Designing a minibinder against Sulfurimonas LptA

The site on LptA, a periplasmic lipopolysaccharide transport protein from an unclassified Sulfurimonas, posed a mixed chemical problem. An exposed strand edge offered backbone hydrogen bonds, while the adjoining hydrophobic surface, bordered by charged residues, called for nonpolar cover. Every structure and binding effect described here was predicted by computation, and none was measured.

Target sequence: MKSALALILATAVAGSLYAAEQLRIVADAFTANEKKGRSVFEGHVHIKMGSDELNASRVEVYTAADRTPTKYIASGDASFFLKADNGSTYSGRAQKVIYLPLKEQYSFYGDVHLMQHDEHKQIDGEEVVVNIQEGTAAAKGAERQPVIMIFNLPEEKKK

Starting binder sequence: MTKIYIRITKDGTIIVESSDEEVKRRAEKYKYARNMLGLISLVAMLLLNMDSKNLEVIVELEN

A model of the two together, with the target as the first chain:
Amino acid sequence: MKSALALILATAVAGSLYAAEQLRIVADAFTANEKKGRSVFEGHVHIKMGSDELNASRVEVYTAADRTPTKYIASGDASFFLKADNGSTYSGRAQKVIYLPLKEQYSFYGDVHLMQHDEHKQIDGEEVVVNIQEGTAAAKGAERQPVIMIFNLPEEKKK
Amino acid sequence: MTKIYIRITKDGTIIVESSDEEVKRRAEKYKYARNMLGLISLVAMLLLNMDSKNLEVIVELEN
């Protein structure tokens, strides 16, 4: 039953050349706990959708009782590449990344390196907080991050 | 090895092959954003109460 339809969908996906996008998730293990609203992709996690990519040792998703996502955590040498709607590209790495969708806030922790490629902007630090409400993927200063803007980099030209 | 295939039609219908009626119910009522984070949460919700090893999930979005 499950196998027959899965085989049909697998064939269609494998041969698809649509302009449509695919999301692909690979992990060593997956566990989920409905009571806690917590789902975990564990081990060599690789997630790709079009140009967007995320790699980590673990990816956790938290949801509220109404199934609204409330927190995403990527941890264990997390790295990513993102292409925004305006064509700008961003990449980065950190030991841990937390996204709070209700606040539209990314928090990056541990050996943080963030780059906006089109304007050659870079942010390096131990903790970086980004608020999306400003209409960009630009970082905004947490108490330990003195300059976090798309157009300002703390270590420009040194690298 | 677990391979899971999900197809989302242009009008937003989520198609998942499963004999599990709970999975089918979750697919019928779930709202999601059509970006990487939204689809990760969709997958997490569709797979509630599953344990798997060597997981691969493919979600195809039709335009």
């Amino acid at each position: 039953m499950k196998s027959a339809l899965a085989l049909i969908l697998a064939t269609a996906v494998a041969g698809s050349l649509y302009a449509a996008e695919q999301l692909r998730i690979v992990a060593d293990a997956f566990t989920a706990n409905e009571k806690k609203g917590r789902s975990v992709f564990e081990g060599h996690v690789h997630i790709k959708m079009g140009s967007d990519e995320l790699n980590a040792s673990r990816v956790e998703v938290y949801t509220a009782a109404d199934r609204t996502p409330t927190k995403y955590i990527a941890s264990g040498d997390a790295s990513f590449f993102l292409k925004a709607d305006n064509g700008s590209t961003y990449s980065g790495r950190a030991q841990k990344v937390i996204y709070l969708p209700l606040k539209e806030q990314y928090s990056f922790y541990g050996d943080v390196h963030l780059m906006q490629h089109d304007e050659h902007k870079q942010i390096d630090g131990e903790e970086v907080v980004v608020n999306i409400q400003e209409g960009t993927a630009a970082a905004k200063g947490a108490e330990r991050q003195p300059v976090i803007m798309i157009f300002n980099l703390p270590e420009e030209k040194k690298k | 090895m677990t391979k899971i295939y999900i197809r989302i039609t242009k009008d937003g219908t989520i198609i998942v092959e499963s004999s599990d009626e709970e999975v089918k119910r979750r697919a019928e009522k779930y709202k999601y954003a059509r970006n990487m984070l939204g689809l990760i949460s969709l997958v997490a919700m569709l797979l509630l109460n599953m344990d798997s090893k060597n997981l691969e999930v493919i979600v195809e979005l039709e335009n």

The 63-residue binder, the initial lead, laid its fourth strand along target residues 21 to 27 and its second helix across the hydrophobic surface. Each trial mutated the current lead and was compared with it.

Trial 1 made Ser19Leu, Val43Trp and Glu56Lys, and was predicted to be very harmful, leaving no reliable binding mode. The binder's helical Val43 had rested against target Ile25 and Phe41, where tryptophan may have been too bulky. Lysine reversed the charge that had paired with target Arg24. Position 19 had no steady contact.

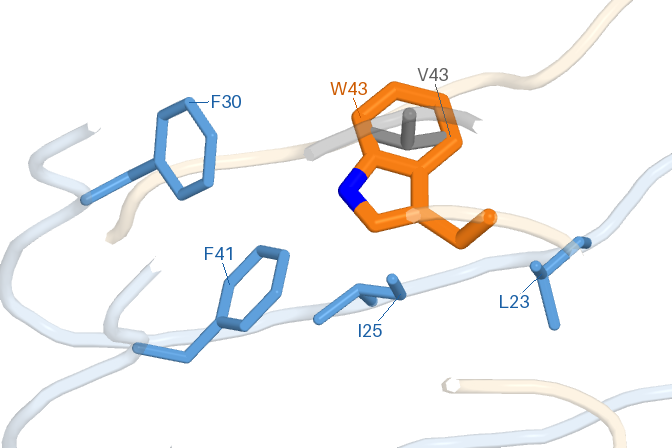
Val43Trp near target Ile25 and Phe41, with the old side chain gray, the new one orange and target residues blue. Each close-up shows one of several predicted models, with close polar atoms joined by dashes; the text counts only contacts that most of the models share.

Trial 2, with Glu17Val, Gly38Phe and Leu39Phe, scored far below the current lead, and its placement was uncertain. In the binder's helix, Gly38 had grazed target Tyr72, and Leu39 had met target Leu23 and Met49. Adjacent new rings may have crowded this surface. Position 17 had lain away from the interface.

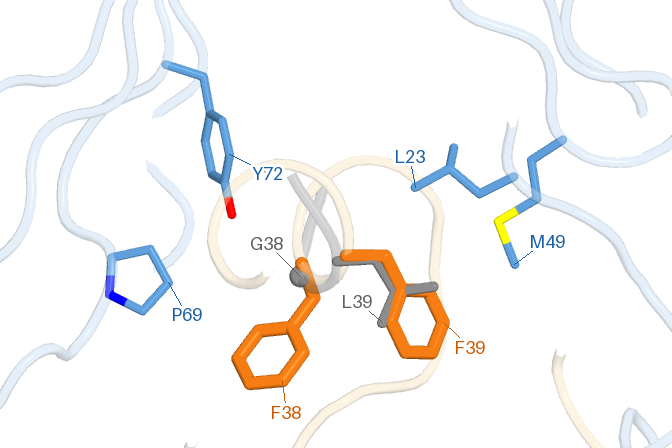
Leu39Phe and Gly38Phe near target Leu23, Met49 and Tyr72.

In trial 3, Leu39Ala, Leu47Met and Leu48Met decreased predicted affinity. The methionines kept the leucines' respective contacts with target Phe30 and Glu34. The shorter Ala39 still reached target Leu23 but lost Met49, a plausible cost even though binder Leu61 picked up that methionine.

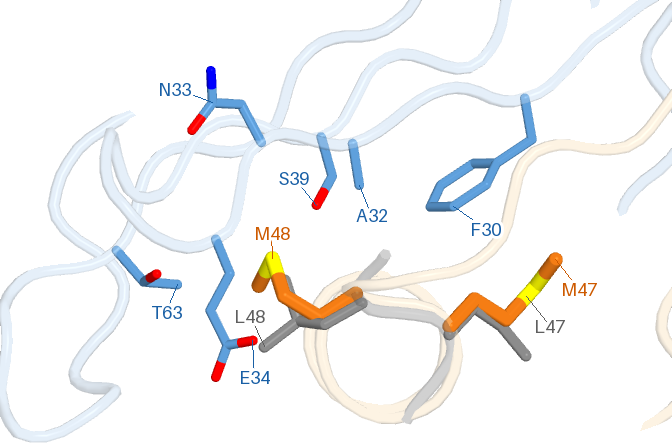
Leu48Met and Leu47Met near target Phe30 and Glu34.

Trial 4 combined Gly38Ala, Met50Phe and Lys53Gly, with a strongly negative predicted effect. No dependable complex emerged. All the original residues had been marginal to the interface, with binder Met50 and Lys53 skirting target residues 28 to 32, so lost contacts did not explain the result.

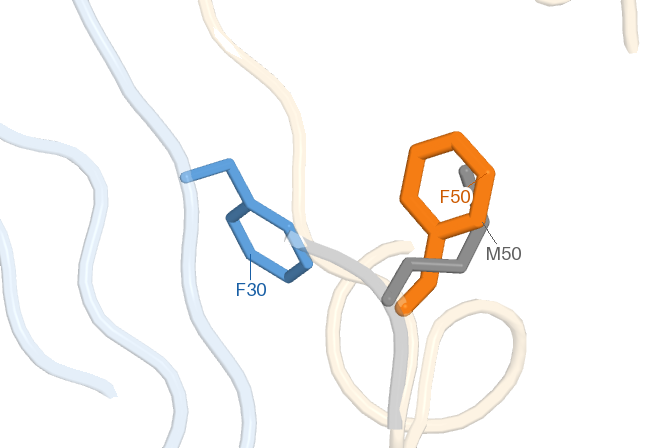
Met50Phe beside target Phe30.

Ala44Asn, Met45Trp and Asp51Trp, in trial 5, were expected to reduce affinity sharply. The binder could no longer be placed with confidence. Its Ala44 had sat against target Val61, perhaps too confined a spot for a larger, polar group. The tryptophans added bulk where Met45 had met target Arg67 and Asp51 had brushed the target's strand.

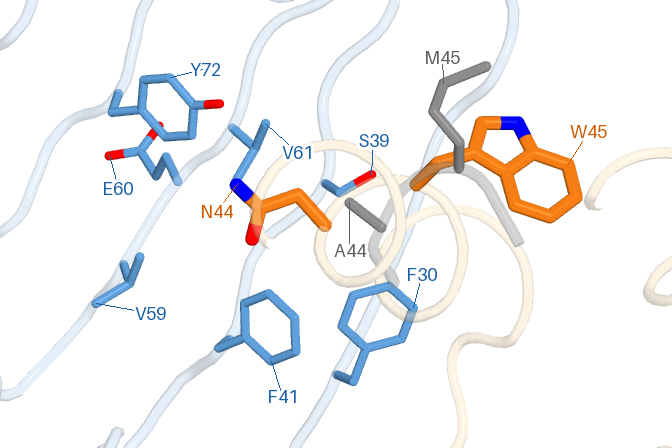
Ala44Asn and Met45Trp near target Phe41, Val61 and Tyr72, with the variant laid onto the earlier pose.

Trial 6 tested Met36His, Glu56Gln and Ile58Phe and scored far lower, without a credible binding mode. The binder's flexible Met36 had fitted against target Ile47, Met49 and Asp52, which a polar ring might not match. Glutamine removed the charge facing target Arg24, and phenylalanine enlarged the side chain beside target Gln22.

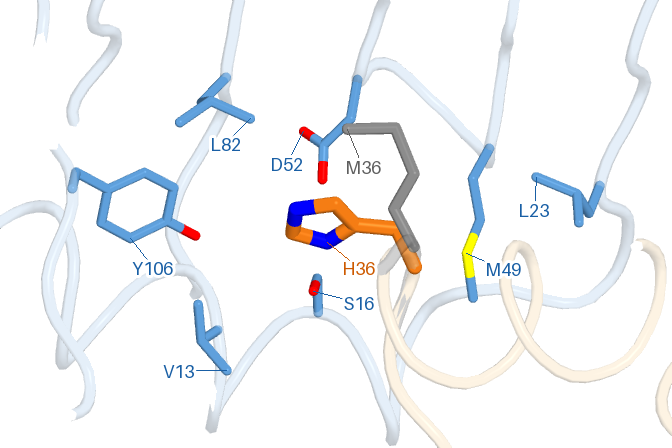
Met36His near target Met49, Asp52 and Leu82.

Trial 7 introduced Tyr30Glu, Leu37Phe and Met45Arg, and predicted affinity increased. Binder Glu30 turned a simple contact with target Arg67 into a salt bridge, although Arg45 brought a like charge close to that arginine. Phe37 kept the backbone hydrogen bond to target Tyr72 and set an aromatic ring against Tyr72 and Tyr99. The salt bridge or the ring could have helped, and the variant became the current lead.

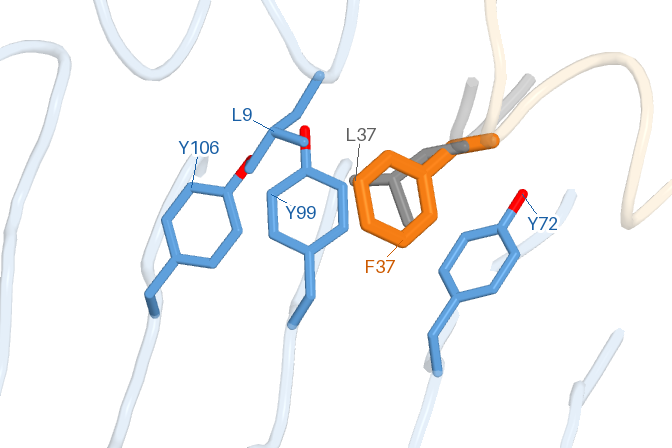
Leu37Phe among target Tyr72, Tyr99 and Tyr106.

Trial 8, with Glu30Gln, Ala33Lys and Ser52Tyr, was predicted to be helpful. Binder Tyr52 preserved the strand hydrogen bond with target Phe30 and added side-chain contact with it, a likely benefit. Gln30 gave up the salt bridge, but the backbone of binder Lys29 now bonded to target Arg67. Position 33 stayed clear of the target. These mutations were carried forward.

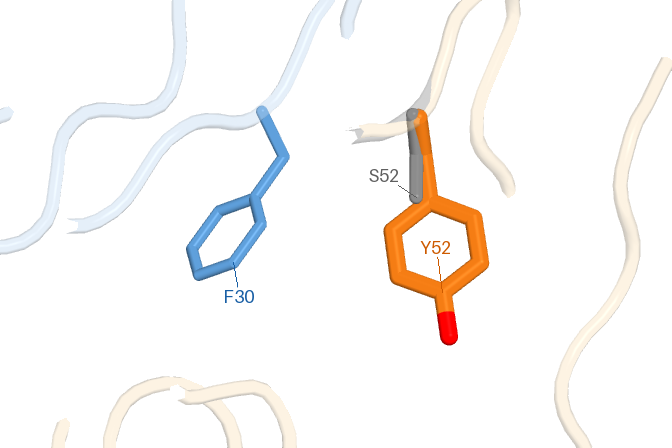
Ser52Tyr beside target Phe30.

For Asn35Arg, Met50Ala and Leu55Ile in trial 9, predicted affinity fell steeply. Binder Arg35 gained a salt bridge to target Asp85, and position 50 stayed peripheral. Ile55 retained its strand pairing and target Phe30 contact but traded Phe41 for Ala27, suggesting that leucine's shape reached the aromatic patch better.

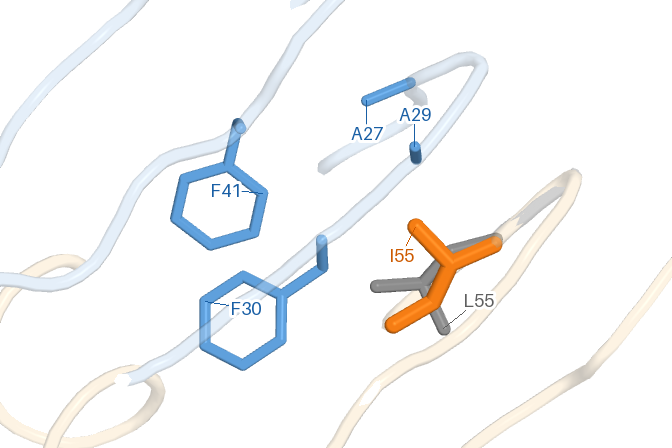
Leu55Ile near target Ala27, Phe30 and Phe41.

Trial 10 made Phe37Leu, Val57Phe and Glu60Arg and scored well below the current lead. Binder Phe37 had by then also reached target Tyr106, which leucine failed to do, and the Lys29 bond to target Arg67 disappeared. Phe57 kept only its backbone pairing with target Ile25, and Arg60 hardly engaged the target. Reduced aromatic contact may have contributed.

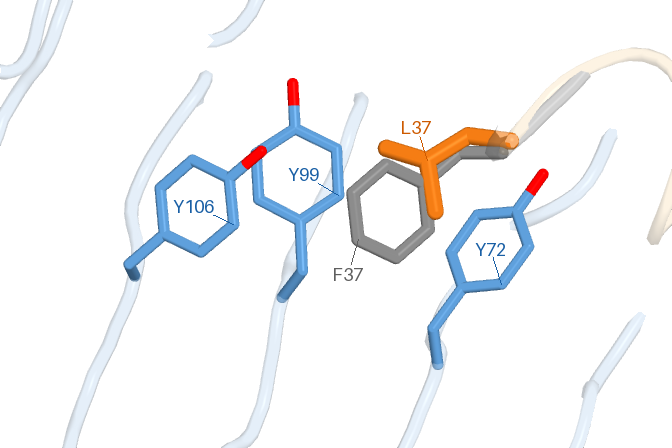
Phe37Leu near target Tyr72, Tyr99 and Tyr106.

The predicted effect of trial 11, Leu48Glu with Met50Lys and Ile58Val, was positive. Binder Glu48 placed a like charge against target Glu34, but binder Arg26 formed a salt bridge with that glutamate, possibly compensating. Lys50 remained marginal, and Val58 touched target Arg24 as well as Gln22. Binder Ala44 and Asp51 also gained contacts, with target Phe30 and Thr31 respectively. This became the current lead.

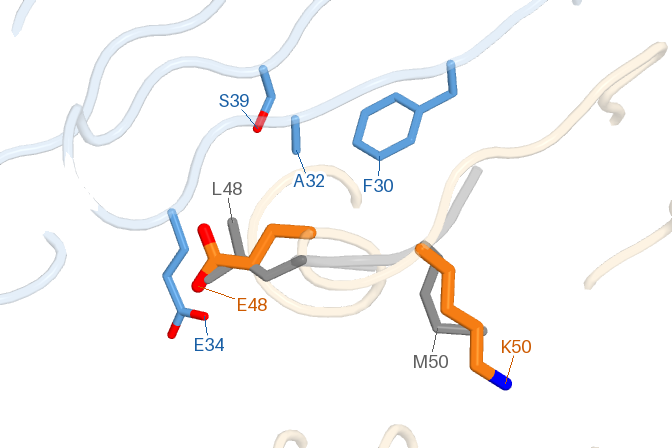
Leu48Glu and Met50Lys near target Phe30, Ala32 and Glu34.

Trial 12 brought Arg34Tyr, Glu48Tyr and Leu61Pro, which were expected to enhance affinity. Where arginine had only grazed target Met49, binder Tyr34 lay against Met49 and Ala20 and hydrogen-bonded to the Glu21 backbone. Tyr48 removed the like-charge pairing and spread over target Asn33, Glu34 and Gly37. Pro61, lacking an amide hydrogen, surrendered its backbone bond to target Glu21 but contacted residues 20 to 22. The Arg26 salt bridge went, while binder Ala44 and Asn49 gained backbone bonds to target Ser39 and Ala32 respectively. All three mutations were kept.

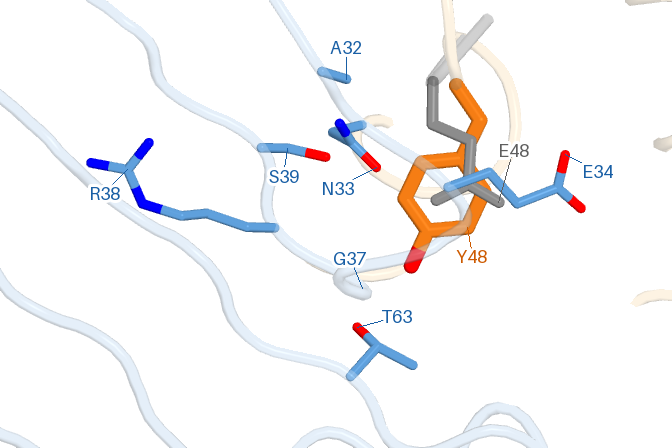
Glu48Tyr near target Asn33, Glu34 and Gly37.

Trial 13, comprising Arg26Trp, Gln30Lys and Tyr48Ala, was predicted to be strongly harmful. Binder positions 26 and 30 lost their faint contacts, and Ala48 retained only target Glu34. The bonds from binder Lys29 to target Arg67 and from Ala44 to target Ser39 also vanished. Removing the ring may have loosened this end of the helix.

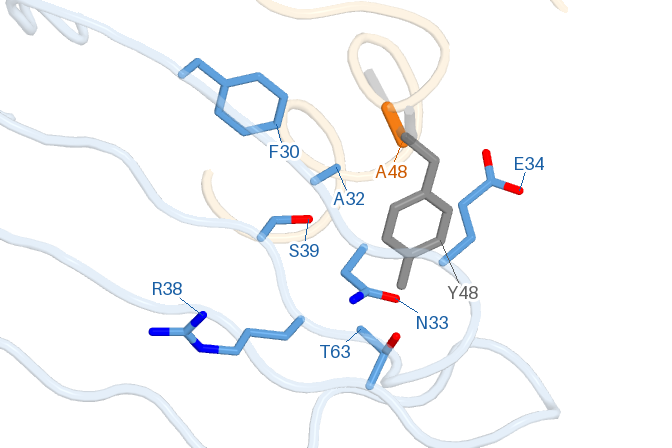
Tyr48Ala near target Asn33, Glu34 and Ser39.

With Val43Thr, Tyr48Leu and Lys50Arg, trial 14 scored below the current lead. The more polar binder Thr43 held target Ile25 but lost Phe41, Leu48 reached only target Glu34, and Arg50 stayed peripheral. The backbone bonds to target Ser39 and Ala32 were lost too, consistent with a supporting role for Tyr48.

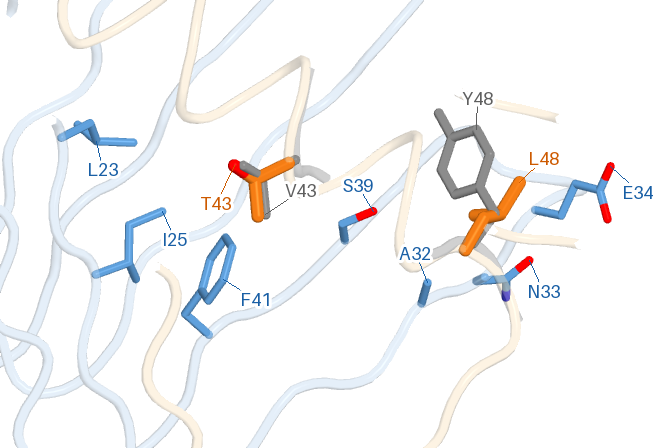
Tyr48Leu and Val43Thr near target Ile25, Glu34 and Phe41.

In trial 15, Asn49Ser, Glu60Lys and Pro61Glu greatly decreased predicted affinity. Binder Asn49 had hydrogen-bonded to target Ala32 and Glu34, whereas serine made no steady contact. Glu61 abandoned proline's contacts, Lys60 remained marginal, and binder Tyr34 lost target Glu21 and Met49. Both ends of the interface appeared to have loosened.

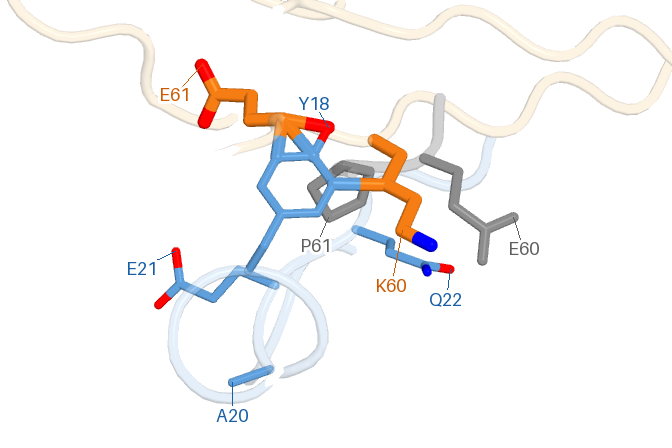
Pro61Glu and Glu60Lys near target Tyr18, Ala20, Glu21 and Gln22.

Trial 16 made Asp51Gly, Asn54Asp and Glu56Ser, with a large negative predicted effect. The binder shifted, and its Gly51 lost touch with the target. Asp54 no longer paired with the backbone of target Asp28, perhaps through charge repulsion. Ser56 forfeited the salt bridge to target Arg24 and most contact with Val26.

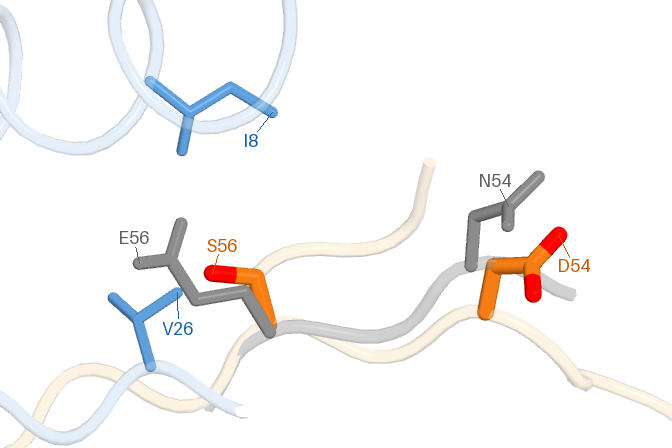
Glu56Ser and Asn54Asp with target Ile8 and Val26, the old binder laid onto the new pose.

Lys29Glu, Ser41His and Arg45Leu, in trial 17, were predicted to be harmless, scoring about level with the current lead. Binder His41 kept serine's contacts with target Pro69 and Tyr72 and added a hydrogen bond to Thr63. Leu45 matched arginine's contacts with target Thr63 and Arg67, while Glu29 lost the bond to Arg67. Gains and losses may have cancelled, and the mutations were not kept.

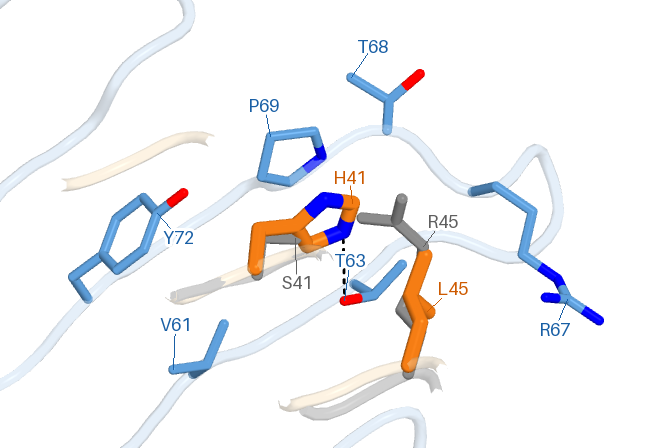
Ser41His and Arg45Leu near target Thr63, Arg67, Pro69 and Tyr72.

Trial 18, with Asn49Gly, Val58Ile and Pro61Leu, was expected to reduce affinity greatly. Binder Gly49 lost asparagine's hydrogen bonds, while Ile58 added contact with target Arg24. Leu61 restored the backbone bond to target Glu21 but lost Ala20 and Gln22, and binder Tyr34 again let go of target Glu21 and Met49. As in trial 15, the effects of positions 49 and 61 could not be separated.

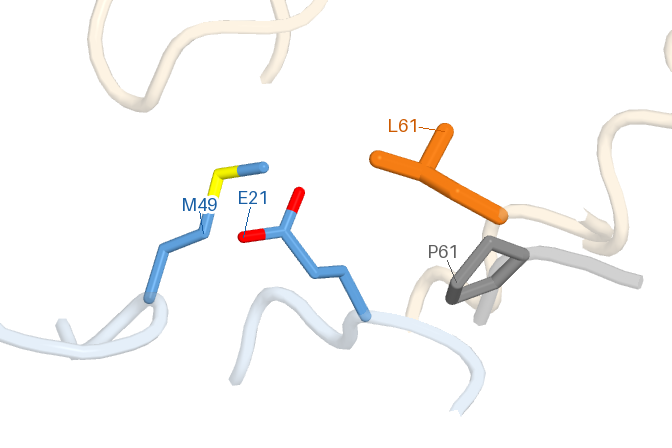
Pro61Leu near target Glu21 and Met49, with the old binder laid onto the new pose.

The best design came from trial 12 and incorporated the surviving mutations of trials 7, 8 and 11. It scored far above the start, with a confidently modelled interface.

Final binder sequence: MTKIYIRITKDGTIIVESSDEEVKRRAEKQKYKYNMFGLISLVARLLYNKDYKNLEVVVEPEN

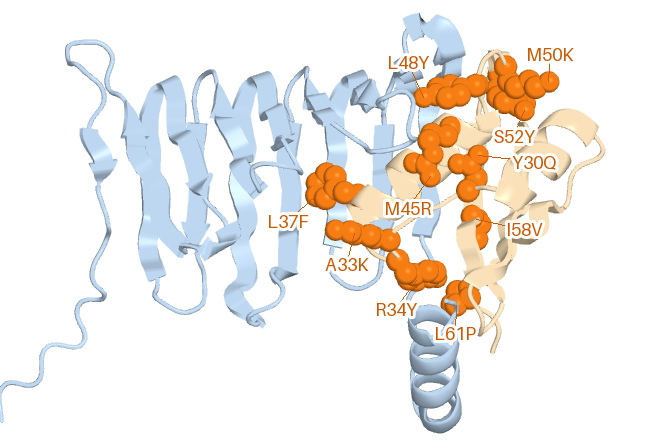
The final complex, with the target pale blue, the binder pale orange and side chains differing from the start as orange spheres.

Because mutations always came in groups, the preferences at single positions remained inferences. The predictions favored a binder that paired with the target's strand edge through Tyr52, Asn54, Leu55, Val57 and Val59, with an acidic Glu56 facing target Arg24. On the hydrophobic surface they favored keeping nonpolar binder Met36, Leu39, Ile40, Val43 and Leu47, and a small Ala44.

Aromatic rings were favored at binder position 37 against the target's tyrosines, 52 against target Phe30, 34 against target Met49, and 48 over target Asn33 to Gly37. Binder Asn49 supplied hydrogen bonds at one end, and Pro61 supplied contact at the other. The predictions disfavored variants that put bulky or polar groups at binder positions 36, 43 or 44, resized Leu39, removed the charge at 56, or shrank Tyr48 or Asn49.